Shaping a nanobody to an HTH cro/C1-type domain-containing protein

The surface this nanobody covers on its target, an HTH cro/C1-type domain-containing protein, is made of short helical stretches and their adjoining loops. Hydrophobic side chains lie between a lysine-bearing region on one side and an acidic loop on the other. All structures and binding outcomes here are computed predictions, with no affinity measurements behind them.

The target sequence is: MNDLAQKIGHAIRTCRVDQKITQEKLALLCNIDRSYLGRIERGEVNITVLKLYEIAHMLEVEPQTLLPKA

The starting nanobody is: QVQLQESGGGLVQAGGSLRLSCAASGRDANIIIYGWFRQAPGKEREFVTAISGRRGYRNYADSVKGRFTISRDNAKNTAYLQMNSLKPEDTAVYYCAGLDVGKSSGSHGTLYWGQGTQVTVSS

This is the structural model for those sequences.
């Protein structure tokens, strides 16, 4: 569980940084708390699938690319 | 430099509709996300909606879901906000925001803001 959350959070962070978006700007445009996005990226949150899809779509990636191999 | 210009604000009766526009200009602009925010007197600026670039994914604040629709026309570098079923509590200055990642944006994108357009909904 913690390892999975860390892998998903890392994938989100990598995608965001690759697109030149700071945490503050992504959080603002996704209408989520910046500190909550920070916790997601550090793997400190058990993110829901719906929230993962929202973030992936705003980052313009397929949601499945943010999931590690099972 | 990217510039954003809002238009379409005004006075409307409750239950009415307005359509806001946000035109982006500037050499090498590449707006990947447009957003609309609003600020009522004495309150902090709040999120209304955003739309991503290529896929057109839309996100809405709960207070406007079903009543407001964001769209964009990439050929015109313009975002739109269709506001239906307006309520007095929608009264605010509406600001367009655009996240630019064009070639001149450096190591991270730049968030540009428009000047704001007033929307007033009378009861």
């Amino acid at each position: 569980m913690n390892d999975l959350a860390q892998k998903i959070g890392h994938a989100i962070r990598t995608c965001r940084v690759d697109q030149k978006i700071t945490q503050e700007k992504l959080a603002l445009l996704c209408n989520i708390d910046r500190s909550y996005l920070g916790r997601i990226e550090r793997g400190e949150v058990n993110i829901t699938v719906l929230k993962l899809y929202e973030i992936a779509h705003m980052l313009e990636v397929e949601p499945q690319t943010l999931l590690p191999k099972a | 430099q990217v510039q954003l210009q809002e238009s379409g604000g005004g006075l409307v009766q409750a239950g009415g509709s307005l359509r806001l526009s946000c035109a982006a200009s500037g050499r090498d602009a590449n707006i990947i996300i447009y957003g609309w925010f609003r600020q009522a007197p004495g309150k902090e600026r709040e999120f209304v909606t955003a739309i991503s670039g290529r896929r057109g994914y839309r996100n809405y604040a709960d207070s406007v879901k079903g009543r407001f629709t964001i769209s964009r026309d990439n050929a015109k570098n313009t975002a739109y906000l269709q506001m239906n079923s307006l309520k007095p509590e929608d009264t605010a200055v509406y600001y367009c925001a655009g996240l630019d990642v064009g070639k001149s944006s450096g190591s991270h994108g730049t968030l540009y803001w428009g000047q704001g357009t007033q929307v007033t909904v009378s009861s």

Numbering runs sequentially along each chain, without an antibody scheme. Initially, the nanobody's CDR2 meets target Met58, Glu60 and Glu62, its CDR3 reaches Lys20, Ile21 and Lys25, and CDR1 and framework residues help cover Leu28 and Leu29. Each trial alters the template, meaning the best design so far. Substitutions always refer to the nanobody.

The first trial makes G109L in CDR3, and recognition of the target is predicted to improve. Gly109 uses its backbone to hydrogen-bond with the backbone of target Lys20 and with Lys25. Leucine keeps these bonds and adds a side chain against Lys20, whose long hydrocarbon stem suits a nonpolar partner. This probably outweighs the loss of nanobody Ile32's contact with target Ile21 and Gly106's hydrogen bond to Lys20. G109L enters the template.

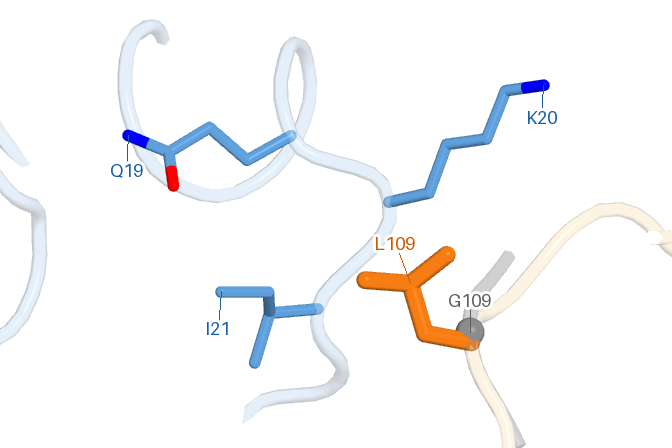
G109L beside target Gln19, Lys20 and Ile21, with the old side chain gray, the new one orange and target residues blue. Dashes in these pictures mark polar contacts in a single prediction; the discussion ignores those that don't recur across predictions.

With S107W, also in CDR3, the modelled binder falls far below the template. Ser107 only grazes target Lys20, and the tryptophan variant cannot be placed reliably. The large indole ring may be incompatible with the loop's bound shape.

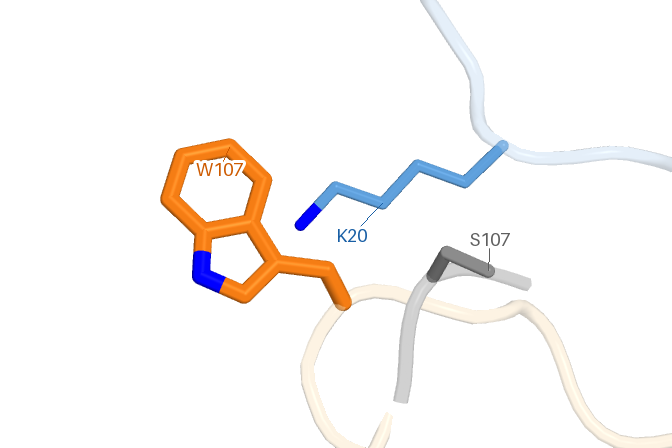
S107W overlaid on the template's pose, near target Lys20.

For G53N and Y57P in CDR2, together with L109F, predicted binding deteriorates sharply. In the template, Gly53's backbone bonds to target Glu60, Tyr57 lies against Glu54, His57 and Met58, and Leu109 meets Lys20. No dependable complex emerges for the variant. Proline removes an aromatic ring and constrains the backbone, but any of the substitutions could be responsible.

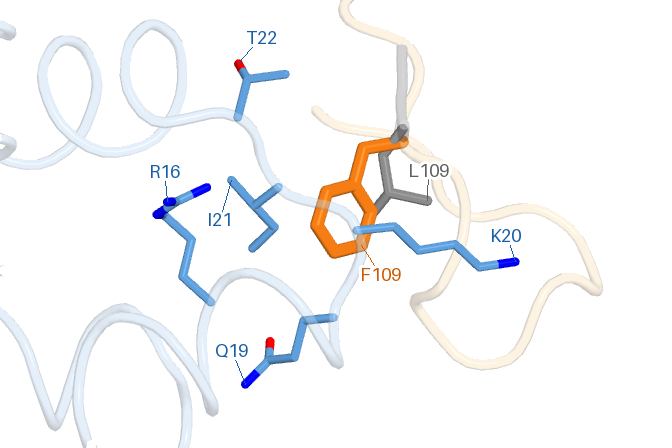
L109F overlaid on the template's pose, among target Arg16, Gln19, Lys20, Ile21 and Thr22.

The H108E variant is expected to keep the strength of the template. In CDR3, His108 rests against target Lys20 and Thr22. Glutamate retains only Thr22, while nanobody Arg54 gains contact with target Glu60. The new charge forms no salt bridge despite the nearby lysines, and the template keeps histidine.

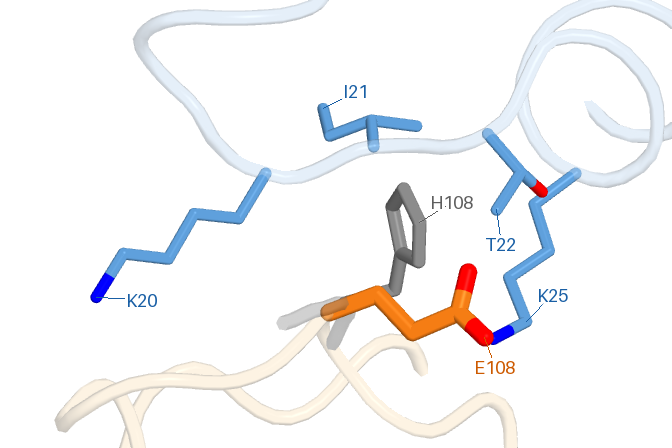
H108E with target Lys20, Ile21, Thr22 and Lys25.

If R55T is made in CDR2, predicted recognition stays about the same. Arg55's salt bridge to target Glu62 gives way to a threonine that touches and hydrogen-bonds to His57, and nanobody Ala50 gains contact with target Met58. The new interactions may compensate for the old. Arg55 is retained.

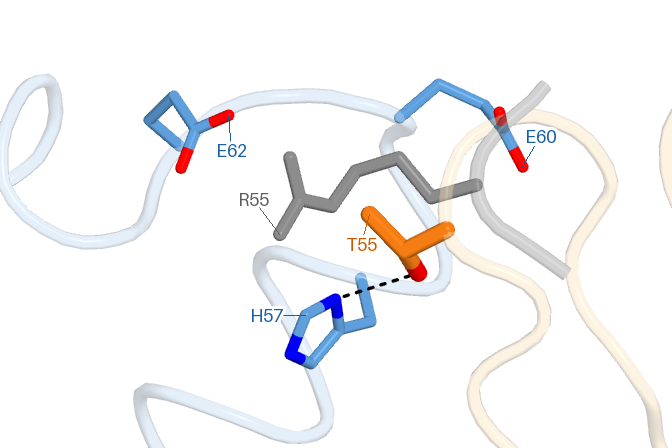
R55T with target His57, Glu60 and Glu62.

Given S107D, the binder performs like the template in the prediction. Aspartate, like serine, only brushes target Lys20, so its charge finds no firm partner. Set beside the tryptophan result, this suggests that size matters more than charge here. The substitution is not adopted.

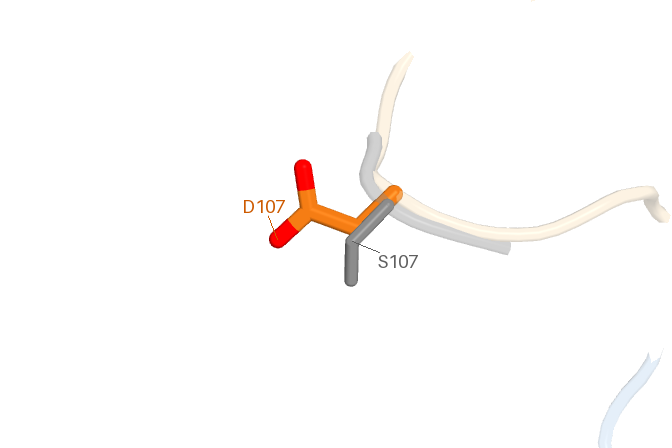
S107D, with no target residue close enough to be drawn.

Combining S52T in CDR2 with S104D and S107G in CDR3 improves computed binding. Thr52 preserves serine's contact with target Met58 and hydrogen bond to Glu60, and also nestles against Glu60. Position 104, previously without a steady partner, now forms a salt bridge to target Lys25, while Gly107 remains peripheral. Nanobody Lys103 and Leu109 gain contact with target Lys20 and Ile21, respectively, although Gly53 loses its bond to Glu60 and Tyr57 its contact with Glu54. Closer packing and charge pairing are both plausible causes, but the trial cannot separate them. All three substitutions join the template.

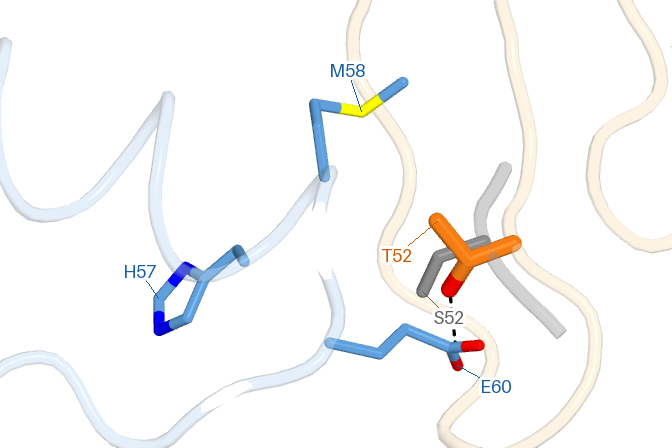
S52T with target His57, Met58 and Glu60.

The variant carrying G102A, S105P and L109A in CDR3 loses predicted strength against the template. Positions 102 and 105 previously have no lasting contacts. Now Ala102 touches target Lys20, Pro105's backbone hydrogen-bonds to it, and framework Phe37 gains contact with target Leu29. Ala109 keeps the backbone bonds but gives up leucine's packing against Lys20 and Ile21. That loss would fit the first trial, though altered loop flexibility could also contribute. The template is unchanged.

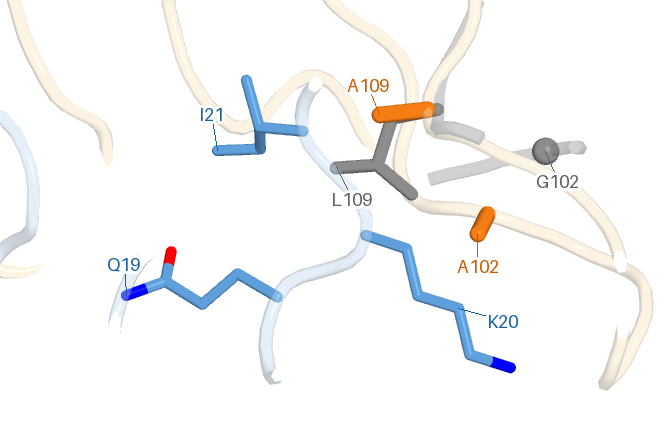
L109A and G102A with target Gln19, Lys20 and Ile21.

Should G53T be made in CDR2, recognition is expected to improve. Both glycine and threonine merely skim target Glu60, so the contacts do not explain the gain. A side chain branched at its beta carbon restricts the backbone and might steady the loop. G53T is carried forward.

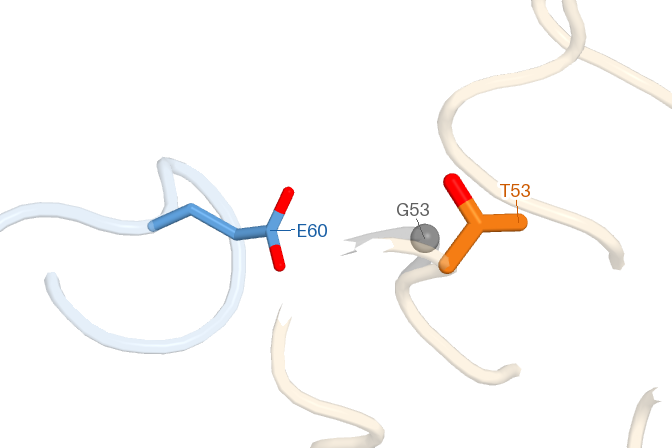
G53T near target Glu60.

With T110I in CDR3, the modelled binder matches the template. Either residue makes only glancing contact with target Lys25, so the added hydrophobicity appears to have little to rest against. Thr110 stays.

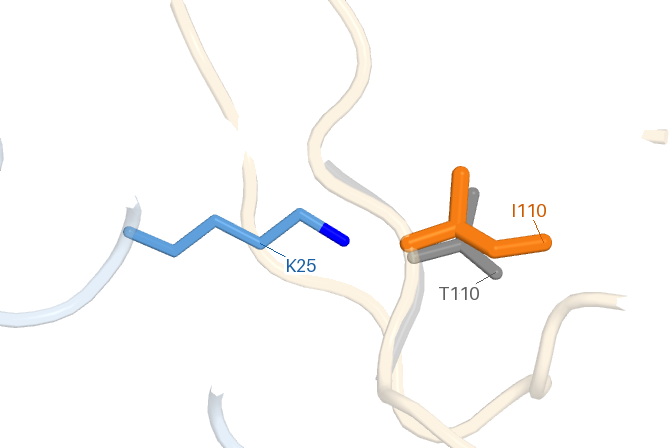
T110I near target Lys25.

For Y57W, predicted binding deteriorates relative to the template. Tyr57 lies against target His57 and Met58. Tryptophan keeps His57 but leaves Met58 for Glu60 and Glu62. Trading a nonpolar methionine for acidic neighbours is probably a poor exchange for an indole ring, and tyrosine is kept.

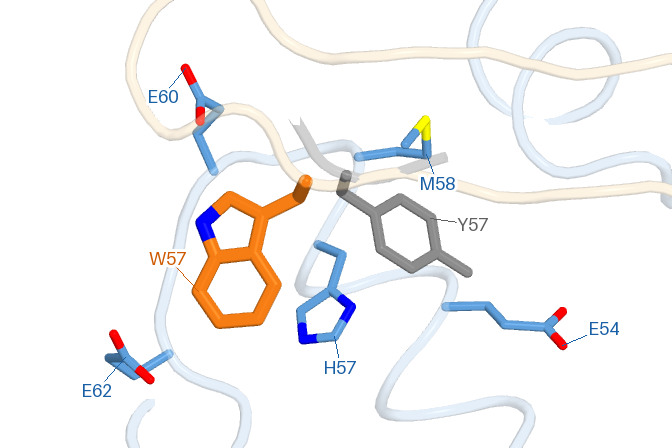
Y57W with target Glu54, His57, Met58, Glu60 and Glu62.

The interaction made by the R55E, G56N and T110D variant is computed to be far weaker than the template's. Glu55 keeps a backbone bond to target Glu60 but loses arginine's packing there, and the salt bridge to Glu62 becomes a close approach of like charges. Positions 56 and 110 remain at the fringes of target Glu60 and Lys25. Nanobody Arg54 gains a salt bridge to Glu60, but CDR3 loses the Asp104 salt bridge and the contacts of Lys103 with target Lys20 and Leu109 with Ile21. Since neutral threonine is tolerated at 55, repulsion is a reasonable suspect, though the other substitutions may share the blame. None is kept.

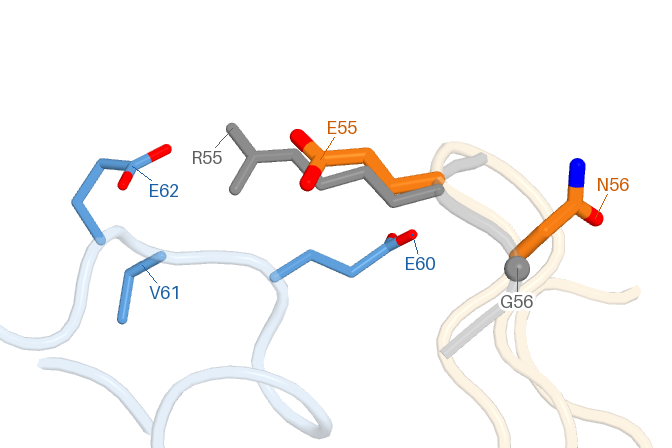
R55E and G56N with target Glu60, Val61 and Glu62.

If T52M is made, predicted recognition deteriorates severely. Thr52 fits against target Met58 and Glu60 and hydrogen-bonds to the latter, whereas the methionine variant yields no trustworthy binding geometry. Methionine is longer and lacks the hydroxyl shared by serine and threonine, so crowding and a lost bond are both possible.

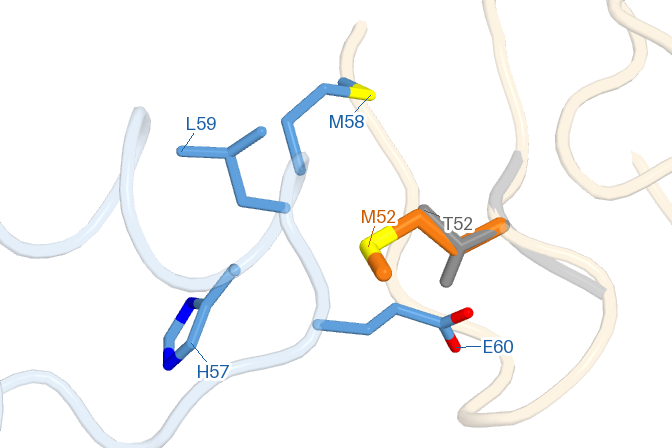
T52M overlaid on the template's pose, with target His57, Met58, Leu59 and Glu60.

Given T52Y, D104N and L109Q together, the binder is predicted to underperform the template by a wide margin. Its placement is too uncertain to assign contacts. The substitutions put a bulky ring where Thr52 meets target Met58 and Glu60, remove the charge paired with Lys25, and make the side chain against Lys20 and Ile21 polar. Each could be costly, and none is tested alone.

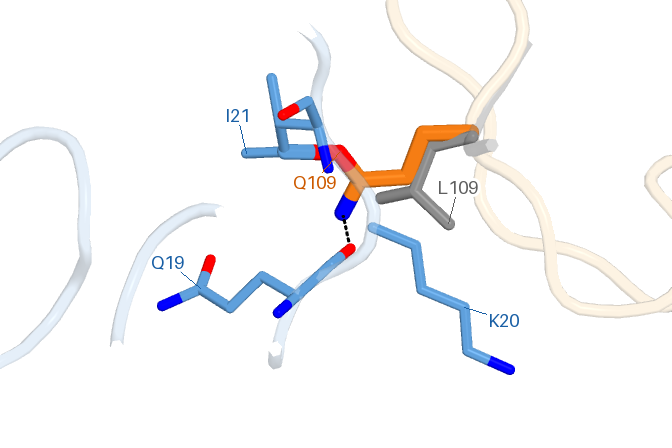
L109Q with target Gln19, Lys20 and Ile21.

For T53V, computed binding is essentially unchanged. Valine resembles threonine in shape and has the same marginal contact with target Glu60. The hydroxyl therefore seems dispensable, consistent with a role for branching. The template retains Thr53.

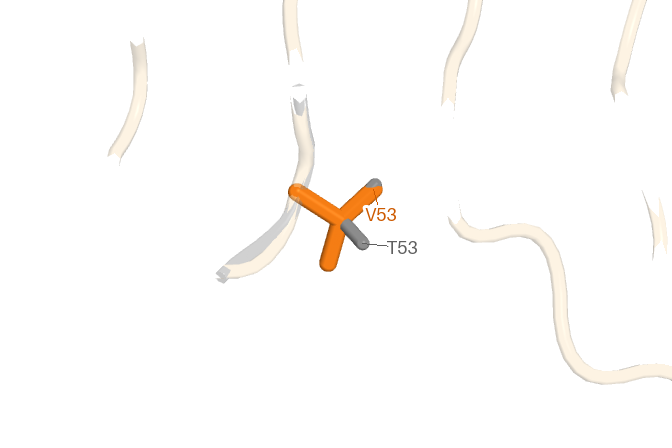
T53V, with no target residue close enough to be drawn.

The variant with R55N, Y57L and H108M loses much of the template's predicted strength. The replaced residues engage target Glu60 and Glu62, His57 and Met58, and Lys20 and Thr22, respectively, and no reliable complex is obtained without them. Positions 55 and 108 have each tolerated another substitution, which casts suspicion on 57 without settling the matter.

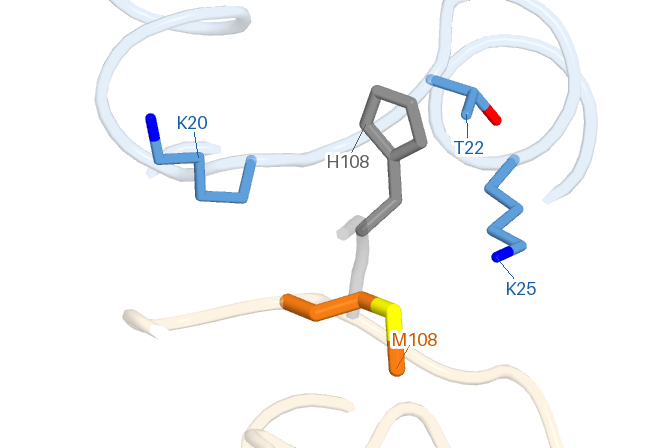
H108M overlaid on the template's pose, with target Lys20, Thr22 and Lys25.

Should Y57L be made alone, recognition is expected to deteriorate greatly. This variant also lacks a credible bound arrangement, so Y57L could account for the preceding result. Leucine is hydrophobic but cannot reproduce tyrosine's flat ring against target His57 and Met58. Together with the tryptophan result, this points to a need for a particular size and shape.

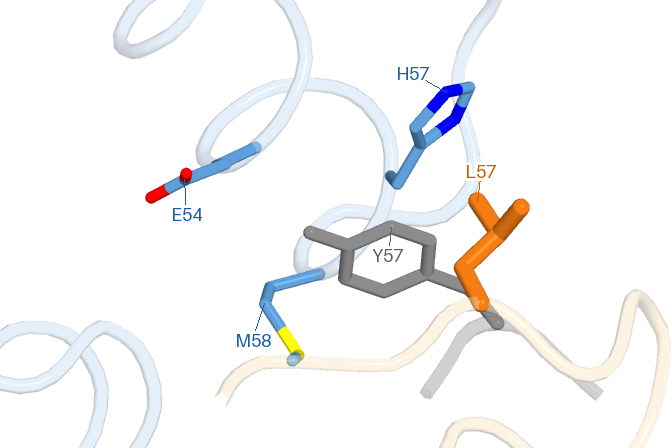
Y57L overlaid on the template's pose, with target Glu54, His57 and Met58.

With L99Y in CDR3, the modelled binder does far worse than the template. Leu99 sits against target Ile21 and Leu29, an aliphatic side chain among its own kind. The tyrosine variant cannot be positioned with confidence, perhaps because this site has no room for a rigid ring with a polar tip.

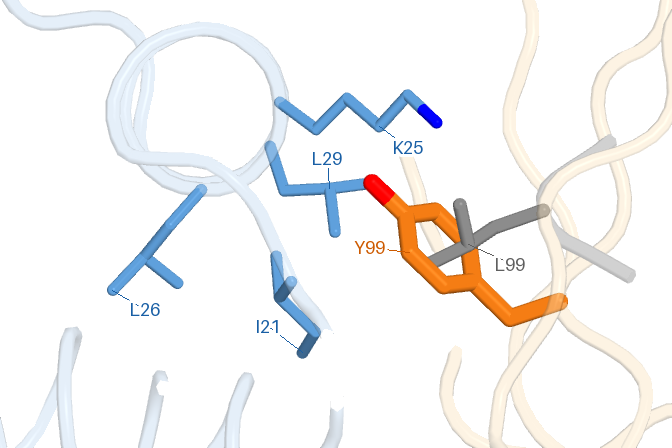
L99Y overlaid on the template's pose, with target Ile21, Lys25, Leu26 and Leu29.

The best design overall carries S52T, G53T, S104D, S107G and G109L. It is predicted to bind far better than the starting nanobody, with a confidently modelled interface.

Its sequence is: QVQLQESGGGLVQAGGSLRLSCAASGRDANIIIYGWFRQAPGKEREFVTAITTRRGYRNYADSVKGRFTISRDNAKNTAYLQMNSLKPEDTAVYYCAGLDVGKDSGGHLTLYWGQGTQVTVSS

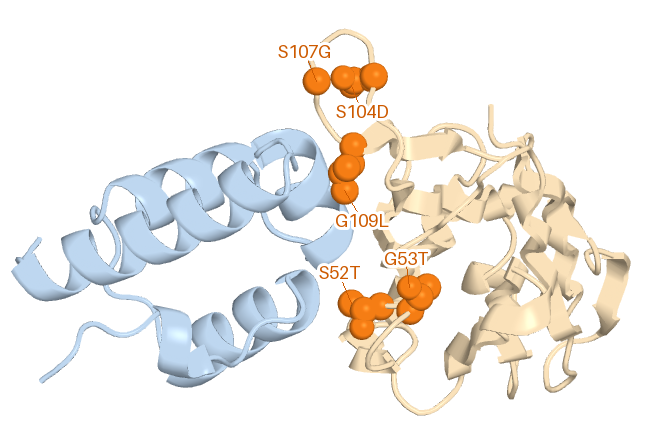
The final complex, with the target pale blue, the nanobody pale orange and side chains that differ from the start as orange spheres.

Against this target, the predictions favor close-fitting nonpolar contacts bordered by hydrogen bonds and complementary charges. In CDR3, leucine at 99 covers target Ile21 and Leu29, and leucine at 109 adds packing against Lys20 and Ile21 to its backbone bonds. Aspartate at 104 pairs with target Lys25, although its individual benefit is untested. In CDR2, the preference is for a small hydroxyl-bearing residue at 52 beside target Met58 and Glu60, threonine or valine at 53, and tyrosine at 57 against His57 and Met58. Nanobody Ile33, Phe37, Phe47 and Trp113, never varied, complete the cover over target Leu28, Leu29 and Met58.

Positions 55, 108 and 110 allow some variation, with no predicted gain from the single substitutions tried. The predictions argue against bulkier residues at 52, 99 and 107, against leucine or tryptophan at 57, and, less certainly, against shrinking Leu109 or placing a negative charge at 55 beside the target's acidic loop.